# Side-chain swaps in a minibinder against a DUF6036 domain-containing protein

The target was a DUF6036 domain-containing protein from Verrucomicrobiota.

Target sequence: MTNAERILETLDNRLDHEVSLVVYGRAAIALGFENPPEAVTKTLDVDAVIPLSESARFRADLNFWDAQEGTNRELQKEGLYITHLFEADQVFLRRDWEQYLVSITRPSTRWLKLFRPATLDLILTKMMRGDDPQDMADIAFMVRHDQTTAERIENAFVEAVIPDLVELRDAFERAKPRVREIVRQGGAEQ

Starting binder sequence: MKEEKIKKILEFLEKSKEKGDPNFELVLVWAIQFIGSDSEDPEEKEIYNEFQELYYEIKREERRKK

In silico complex, binder last:
């Protein structure tokens, strides 16, 4: 059982109603892709993003936030946790990203319905630190796995919604040439 | 380098909080991402946890106002 599975099962056990959760970060790679190498799936946490259409529902869902806090409290001595849940307008995603969500089918859960962003959107989320080597390695795996084409990645760059902060715009611009090279090389390992 | 950038982030966040900057939350999001949960530096991990706790506190307060 992966760390991500243990975290999500612990959260699920503390819920009392259905919650749709969009997982991103390395947990999304570990659970939402076939045969990911250990180097891109190693994580102690689960990241999630809240679609803008769900913001009011999540804000009002006190049981969910109690469950999230209880999960972190329960797993503290193991060093496992659910990180912050950012709003969708705080991360790099395509304009219509919600239409392309991918279901995650493990772990088996009673209340959680698990999704990840489409691969193109996950690539965008990995550009938020610019050309960070670990993020570029994660992108290379995703490009290799899905055989991402130059045409599709360029369209994703055009459709990307970058939060209004100079540092984030700069990170996006720094990452683009590295991501283009990764795609040109078919995600080949460096 | 990264330590110098973290210091500038802390200064910016303190200045933004004092001014009531509408972008304060977004700057905090950027700072959390910049340090990253995958840092191996104990000092960076502590700062990351402080930023994460601040973000949770902000969101918790927003929930109470609604």
């Amino acid at each position: 059982m992966t760390n991500a599975e243990r975290i999500l099962e612990t959260l699920d056990n503390r819920l009392d109603h259905e919650v749709s959760l969009v997982v991103y970060g390395r947990a999304a790679i570990a659970l939402g892709f076939e045969n990911p190498p250990e180097a891109v799936t190693k994580t102690l946490d689960v990241d999630a993003v809240i679609p803008l259409s769900e913001s009011a529902r999540f804000r009002a869902d006190l049981n969910f936030w109690d469950a999230q806090e209880g999960t972190n409290r329960e797993l503290q001595k193991e060093g496992l946790y659910i990180t912050h849940l950012f709003e969708a307008d705080q991360v790099f995603l395509r304009r219509d990203w919600e239409q392309y969500l991918v279901s995650i089918t493990r772990p088996s859960t009673r209340w959680l319905k698990l999704f990840r962003p489409a691969t193109l959107d996950l690539i965008l989320t990995k550009m938020m630190r610019g050309d960070d080597p670990q993020d570029m390695a994660d992108i290379a795996f995703m490009v290799r796995h899905d055989q991402t084409t130059a045409e599709r990645i360029e369209n994703a760059f055009v459709e990307a919604v970058i939060p209004d902060l100079v540092e984030l715009r700069d990170a996006f611009e720094r990452a683009k040439p590295r991501v283009r090279e990764i795609v040109r090389q078919g995600g080949a390992e460096q | 380098m990264k330590e110098e950038k973290i210091k500038k982030i802390l200064e910016f966040l303190e200045k933004s909080k004092e001014k009531g900057d509408p972008n304060f939350e977004l700057v905090l999001v950027w700072a959390i991402q910049f340090i990253g949960s995958d840092s191996e530096d104990p000092e960076e991990k502590e700062i990351y946890n402080e930023f994460q706790e601040l973000y949770y506190e902000i969101k918790r307060e927003e929930r109470r106002k609604k």

All structures and binding outcomes described here were predicted by computation, and none was measured.

## Valine 29 to phenylalanine

Swapping valine 29 to phenylalanine, in the binder's second helix, ranked far worse than the starting design, which remained the template. Val29 had rested against target Phe86 and Gln90, and the ring kept these partners while reaching Met128. However, binder Ile32 and Gln33 lost contact with target Phe86, and binder Glu25 lost its hydrogen bond to target Gln90. The ring was probably too bulky, pushing its neighbours off the surface.

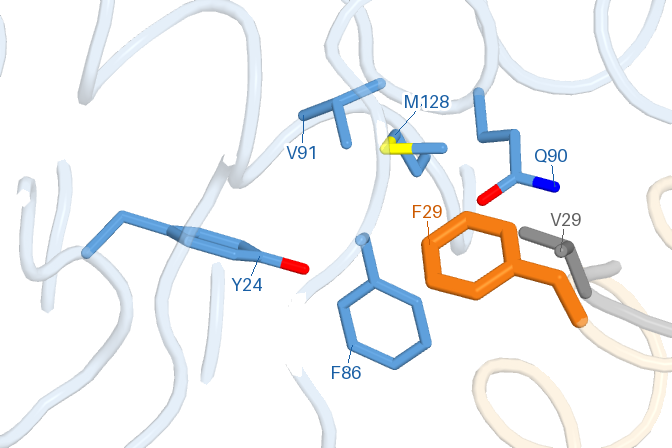
Valine 29 to phenylalanine, with the old side chain in gray, the new one in orange, and target Tyr24, Phe86, Gln90, Val91 and Met128 in blue. In every panel, a dashed line is a polar contact in that particular model; the text goes by what most predictions agree on, which may be fewer bonds.

## Valine 29 to alanine and tyrosine 55 to tryptophan

The variant combining valine 29 to alanine with tyrosine 55 to tryptophan ranked level with the template and was not kept. Despite its size, Ala29 still met target Phe86 and Gln90. In the binder's third helix, Trp55 preserved packing against target His84 and Phe86 but lacked the tyrosine's hydrogen bonds to Gln90 and the Leu85 backbone. The swaps may each have been neutral, or may have offset one another.

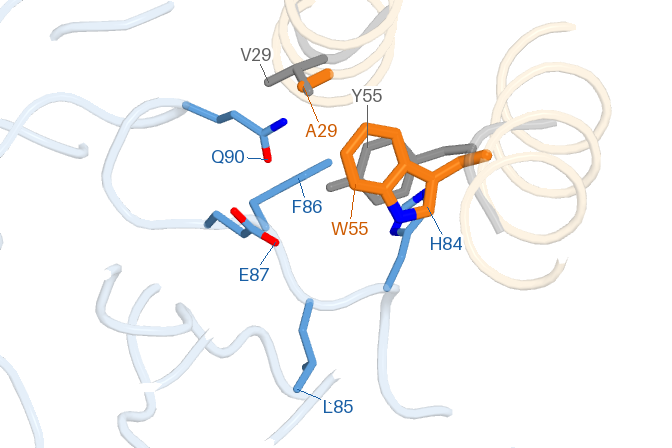
Tyrosine 55 to tryptophan and valine 29 to alanine, with target His84, Leu85, Phe86, Glu87 and Gln90.

## Lysine 8 to arginine

Changing lysine 8 to arginine left predicted binding essentially unchanged, and the template stood. This swap in the binder's first helix conserved the positive charge, and neither side chain made lasting contact with the target. Elsewhere, binder Gln33 lost its hydrogen bond to target Tyr24 at no evident cost.

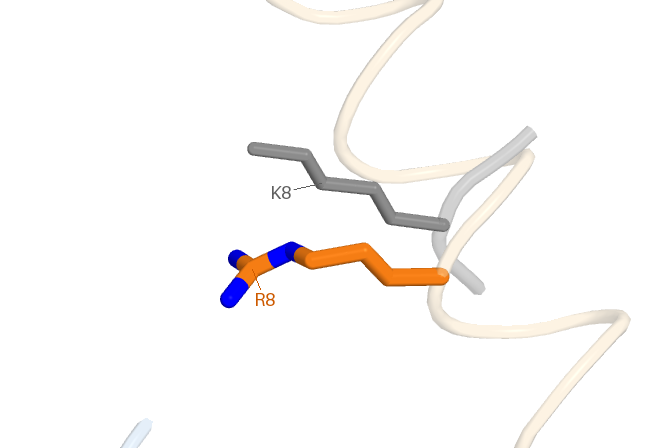
Lysine 8 to arginine, with no target residue near enough to be drawn.

## Tryptophan 30 to phenylalanine and phenylalanine 34 to tyrosine

Tryptophan 30 to phenylalanine, paired with phenylalanine 34 to tyrosine, made no real difference to the ranking, and neither second-helix swap was adopted. Phe30 lay against target Leu165, Glu167 and Leu168 as the tryptophan had, suggesting that a smaller ring could cover this largely greasy patch. Tyr34, like the phenylalanine before it, only grazed target Arg129.

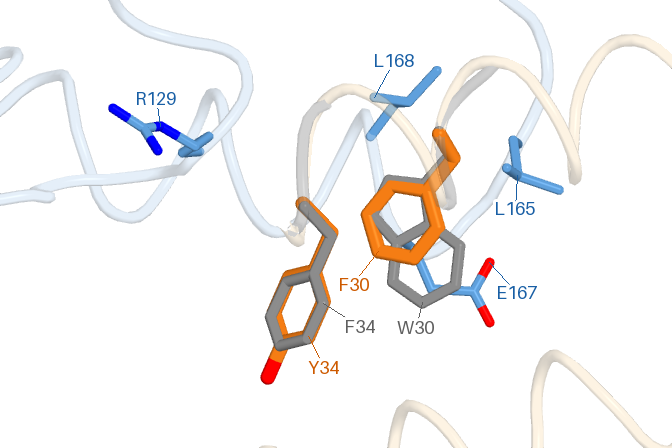
Tryptophan 30 to phenylalanine and phenylalanine 34 to tyrosine, with target Arg129, Leu165, Glu167 and Leu168.

## Leucine 26 to phenylalanine and glutamine 33 to aspartate

Together, leucine 26 to phenylalanine and glutamine 33 to aspartate were predicted to weaken binding greatly, and both were discarded. In the template's second helix, Leu26 nestled among target Gln90, Pro163, Leu165 and Leu168, while Gln33 lay against Phe86 and Met128 and hydrogen-bonded to Tyr24. The variant could not be placed reliably on the target, so its contacts were unknown. Crowding by the ring or a charge against nonpolar side chains could each have been responsible.

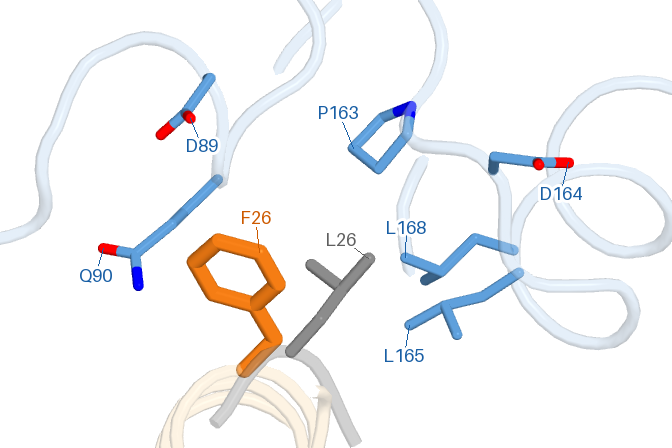
Leucine 26 to phenylalanine, with target Asp89, Gln90, Pro163, Asp164, Leu165 and Leu168.

## Glutamate 25 to serine and serine 39 to proline

A variant with glutamate 25 to serine and serine 39 to proline ranked worse and was set aside. The shorter Ser25, in the second helix, no longer hydrogen-bonded to target Gln90. Binder position 39, in a loop, had no persistent target contact in either form, but neighbouring Asp38 lost its salt bridge to target Arg129. Proline restricts the backbone and may have reshaped the loop, although the two effects could not be separated.

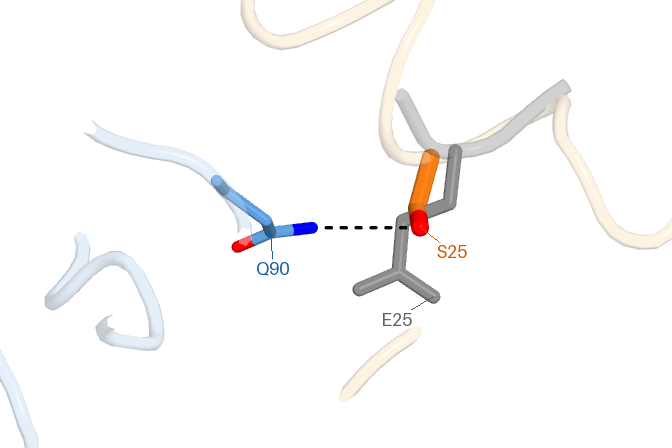
Glutamate 25 to serine, with target Gln90.

## Lysine 66 to glutamine

The ranking held steady when the binder's last residue was changed, lysine 66 to glutamine, so the template was retained. Lys66 had placed a positive charge near target Arg59, which neutral Gln66 merely brushed. Removing the like charge brought no evident benefit, perhaps because a mobile chain end can already avoid such repulsion.

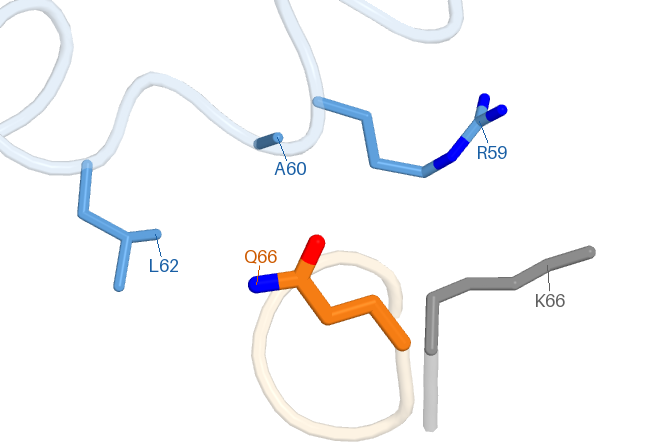
Lysine 66 to glutamine, with target Arg59, Ala60 and Leu62.

## Phenylalanine 34 to glutamate

Phenylalanine 34 to glutamate was predicted to strengthen binding, and this variant became the template. The ring had only skimmed target Arg129, and the glutamate made similarly light contact with Met128 and Arg129. A negative charge plausibly suited the nearby arginine, though no salt bridge appeared. Further away, binder Phe12 gained contact with target Glu167 and binder Asn23 hydrogen-bonded to the target's Asp164 backbone, while binder Val27 left target Leu165. A shift in seating may therefore have contributed.

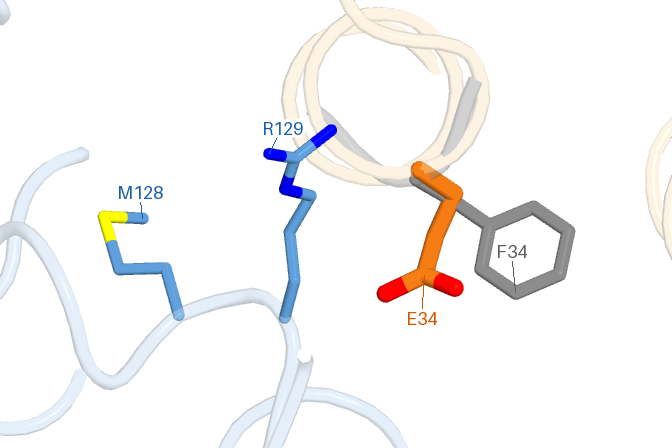
Phenylalanine 34 to glutamate, with target Met128 and Arg129.

## Glutamine 33 to glycine

With glutamine 33 to glycine, the binder ranked about the same, and the swap was not carried forward. Removing the side chain gave up packing against target Phe86 and Met128, leaving only a glancing contact with Arg129. That packing apparently contributed little in this template.

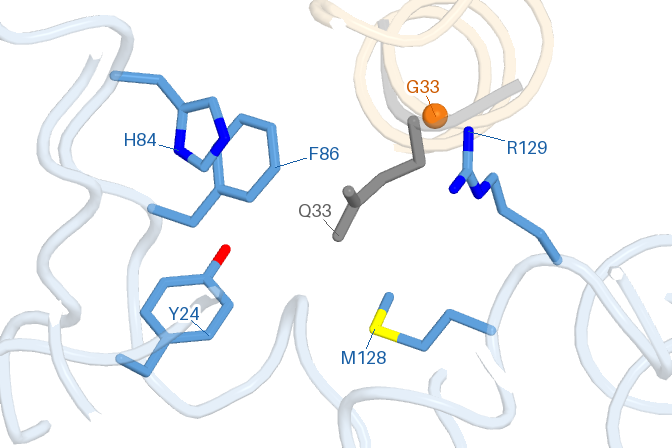
Glutamine 33 to glycine, with target Tyr24, His84, Phe86, Met128 and Arg129.

## Glutamate 62 to serine

Glutamate 62 to serine, late in the third helix, had no appreciable effect on predicted binding and was not retained. Both side chains lay at the fringe of target Arg59. The glutamate had formed no salt bridge there, which probably explained why its charge was dispensable.

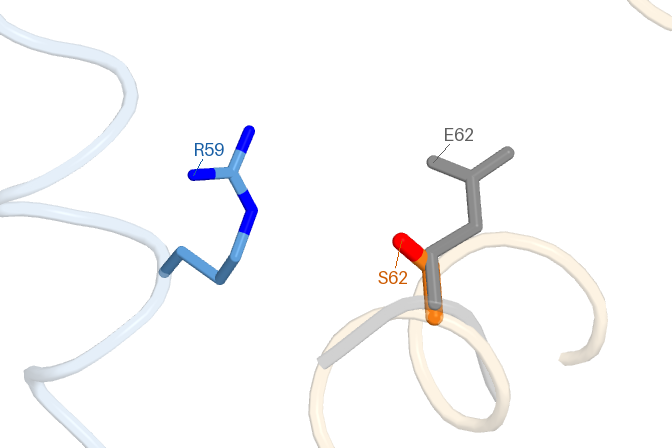
Glutamate 62 to serine, with target Arg59.

## Leucine 26 to glycine and tyrosine 48 to serine

The pairing of leucine 26 to glycine with tyrosine 48 to serine ranked far worse, leaving the template in place. Gly26 retained only faint contact with target Gln90 and Leu165, where the leucine had also packed against Pro163, Asp164 and Leu168. In the third helix, Ser48 lost the tyrosine's hydrogen bond to target His84. Binder Glu25 and Tyr55 also stopped hydrogen-bonding to target Gln90. Emptying a hydrophobic site with a residue that favors helices poorly was a plausible cause, but neither swap was tested alone.

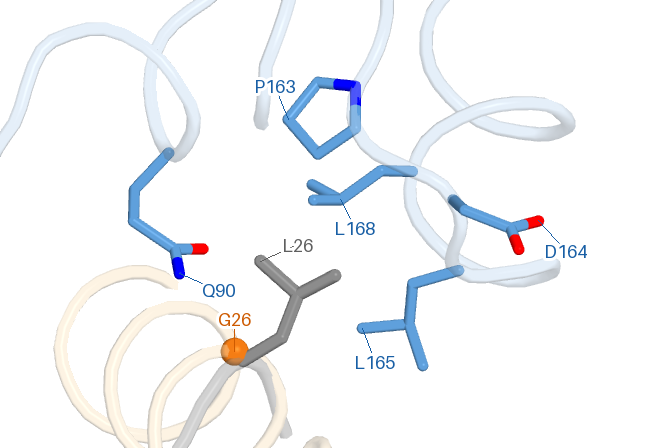
Leucine 26 to glycine, with target Gln90, Pro163, Asp164, Leu165 and Leu168.

## Valine 29 to alanine and tyrosine 56 to phenylalanine

Combining valine 29 to alanine with tyrosine 56 to phenylalanine ranked better, and both swaps entered the template. Ala29 again kept contact with target Phe86 and Gln90. In the third helix, Tyr56 had by this stage been packing against target Leu85 without hydrogen-bonding to the target; Phe56 kept that contact and added Gln68. Binder Gln33 and Gln52 gained packing against target His84, and Gln52 also reached Thr83. Trimming the valine and shedding an unpaired hydroxyl may have let the helices settle closer, though the credit could not be divided.

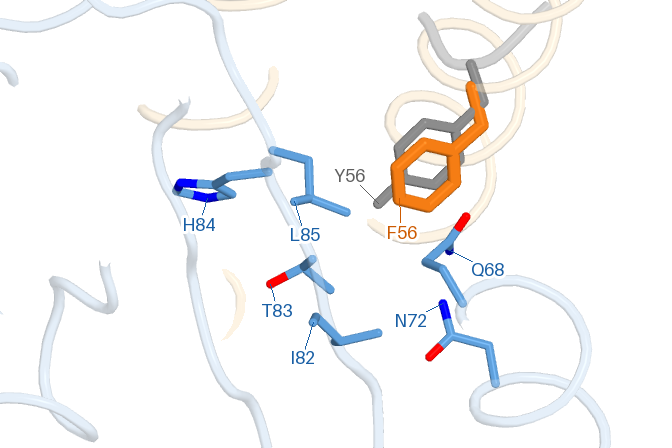
Tyrosine 56 to phenylalanine, with target Gln68, Asn72, Ile82, Thr83, His84 and Leu85.

## Tyrosine 55 to tryptophan

Made on its own, tyrosine 55 to tryptophan was predicted to weaken binding, and the tyrosine stayed. Trp55 kept packing against target Phe86 and Gln90 and added His84, but lost the hydrogen bond to Gln90. Binder Gln52 also stopped packing against target His84. Extra ring surface apparently did not make up for the hydroxyl. In the earlier, neutral pairing, the accompanying alanine swap may have masked this cost.

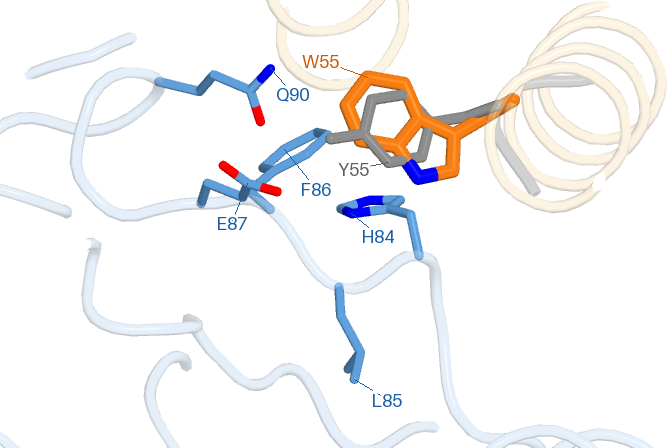
Tyrosine 55 to tryptophan, with target His84, Leu85, Phe86, Glu87 and Gln90.

## Glutamate 34 to tyrosine and lysine 66 to glutamine

Glutamate 34 to tyrosine with lysine 66 to glutamine ranked worse, and neither was kept. Gln66 lay against target Arg59 as the lysine had, and Tyr34 only grazed target Arg129. Binder Gln52 lost its hydrogen bond to the target's His84 backbone. Because the lysine swap had been neutral earlier and glutamate had outranked an aromatic ring at position 34, losing the acid was the likelier cause.

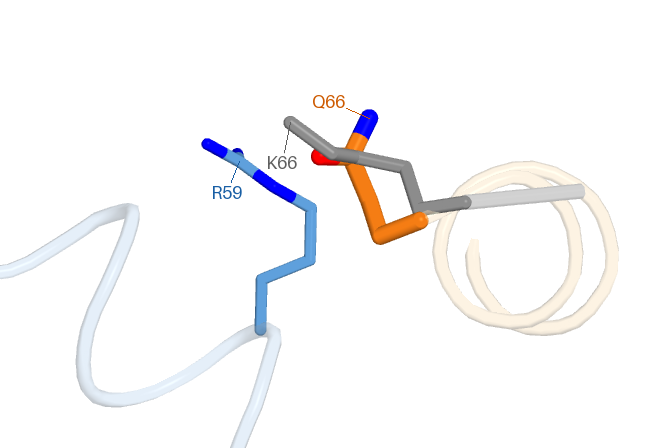
Lysine 66 to glutamine, with target Arg59.

## Phenylalanine 12 to isoleucine and asparagine 49 to phenylalanine

The variant carrying phenylalanine 12 to isoleucine and asparagine 49 to phenylalanine ranked better and became the template. In the first helix, Ile12 maintained the contact with target Glu167. In the third, Phe49 packed against target Tyr81, which the asparagine had hardly reached. This new contact between aromatic rings offered the clearest explanation, although a contribution from Ile12 could not be excluded.

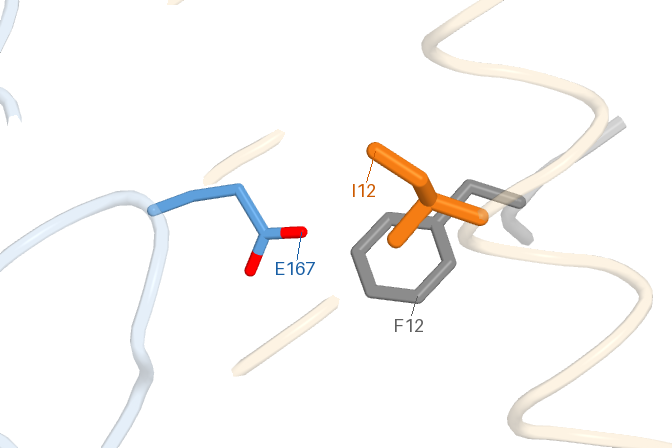
Phenylalanine 12 to isoleucine, with target Glu167.

## Glutamate 25 to serine and isoleucine 35 to glutamate

Weaker binding was predicted for glutamate 25 to serine together with isoleucine 35 to glutamate, so the template was unchanged. This time Ser25 preserved the hydrogen bond to target Gln90. In the same helix, Ile35 had lightly touched target Arg129, whereas Glu35 made no stable target contact. These small differences did not explain the result.

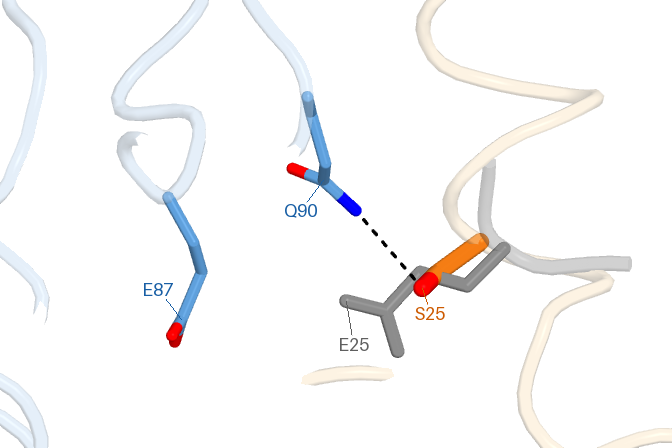
Glutamate 25 to serine, with target Glu87 and Gln90.

## The best design and what the target favored

The best design carried phenylalanine 12 to isoleucine, valine 29 to alanine, phenylalanine 34 to glutamate, asparagine 49 to phenylalanine and tyrosine 56 to phenylalanine. It ranked far better than the start, and its interface was predicted with confidence.

Final binder sequence: MKEEKIKKILEILEKSKEKGDPNFELVLAWAIQEIGSDSEDPEEKEIYFEFQELYFEIKREERRKK

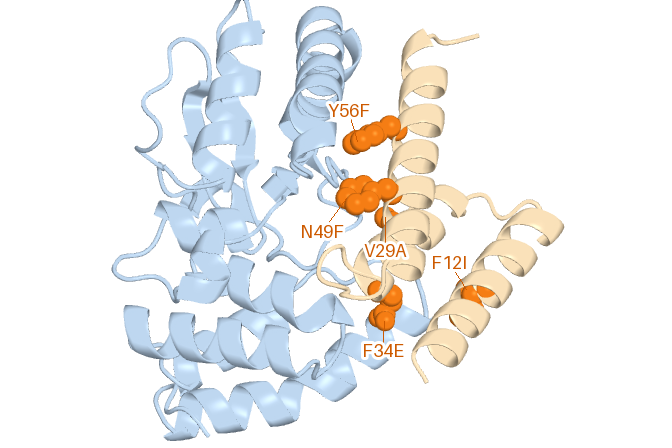
The final complex, with the target in pale blue, the binder in pale orange and the side chains that differ from the start as orange spheres.

The binder's second and third helices carried most of the modelled interface. On the second, the predictions favored a small side chain at position 29 against target Phe86 and Gln90, leucine at 26 against Pro163 and Leu165, and an aromatic ring at 30 over Leu165 and Leu168. Glutamate was preferred to a ring at 34, near target Arg129. On the third helix, they favored tyrosine at 55 for its hydrogen bond to target Gln90 and, on the evidence of paired swaps, phenylalanines at 49 and 56 against Tyr81 and Leu85.

Binder Tyr48 and Gln52 engaged target Thr83 and His84. Salt bridges joined binder Asp38, Lys59 and Arg60 to target Arg129, Glu87 and Glu69, respectively, though these binder residues were never swapped. Binder positions 8, 62 and 66 tolerated the changes tried, and 33 tolerated glycine.

The predictions argued most directly against a bulky ring at binder position 29 and tryptophan at 55. They also cautioned against replacing Leu26 or shortening Glu25, since every variant that did so ranked worse, although each carried a second swap.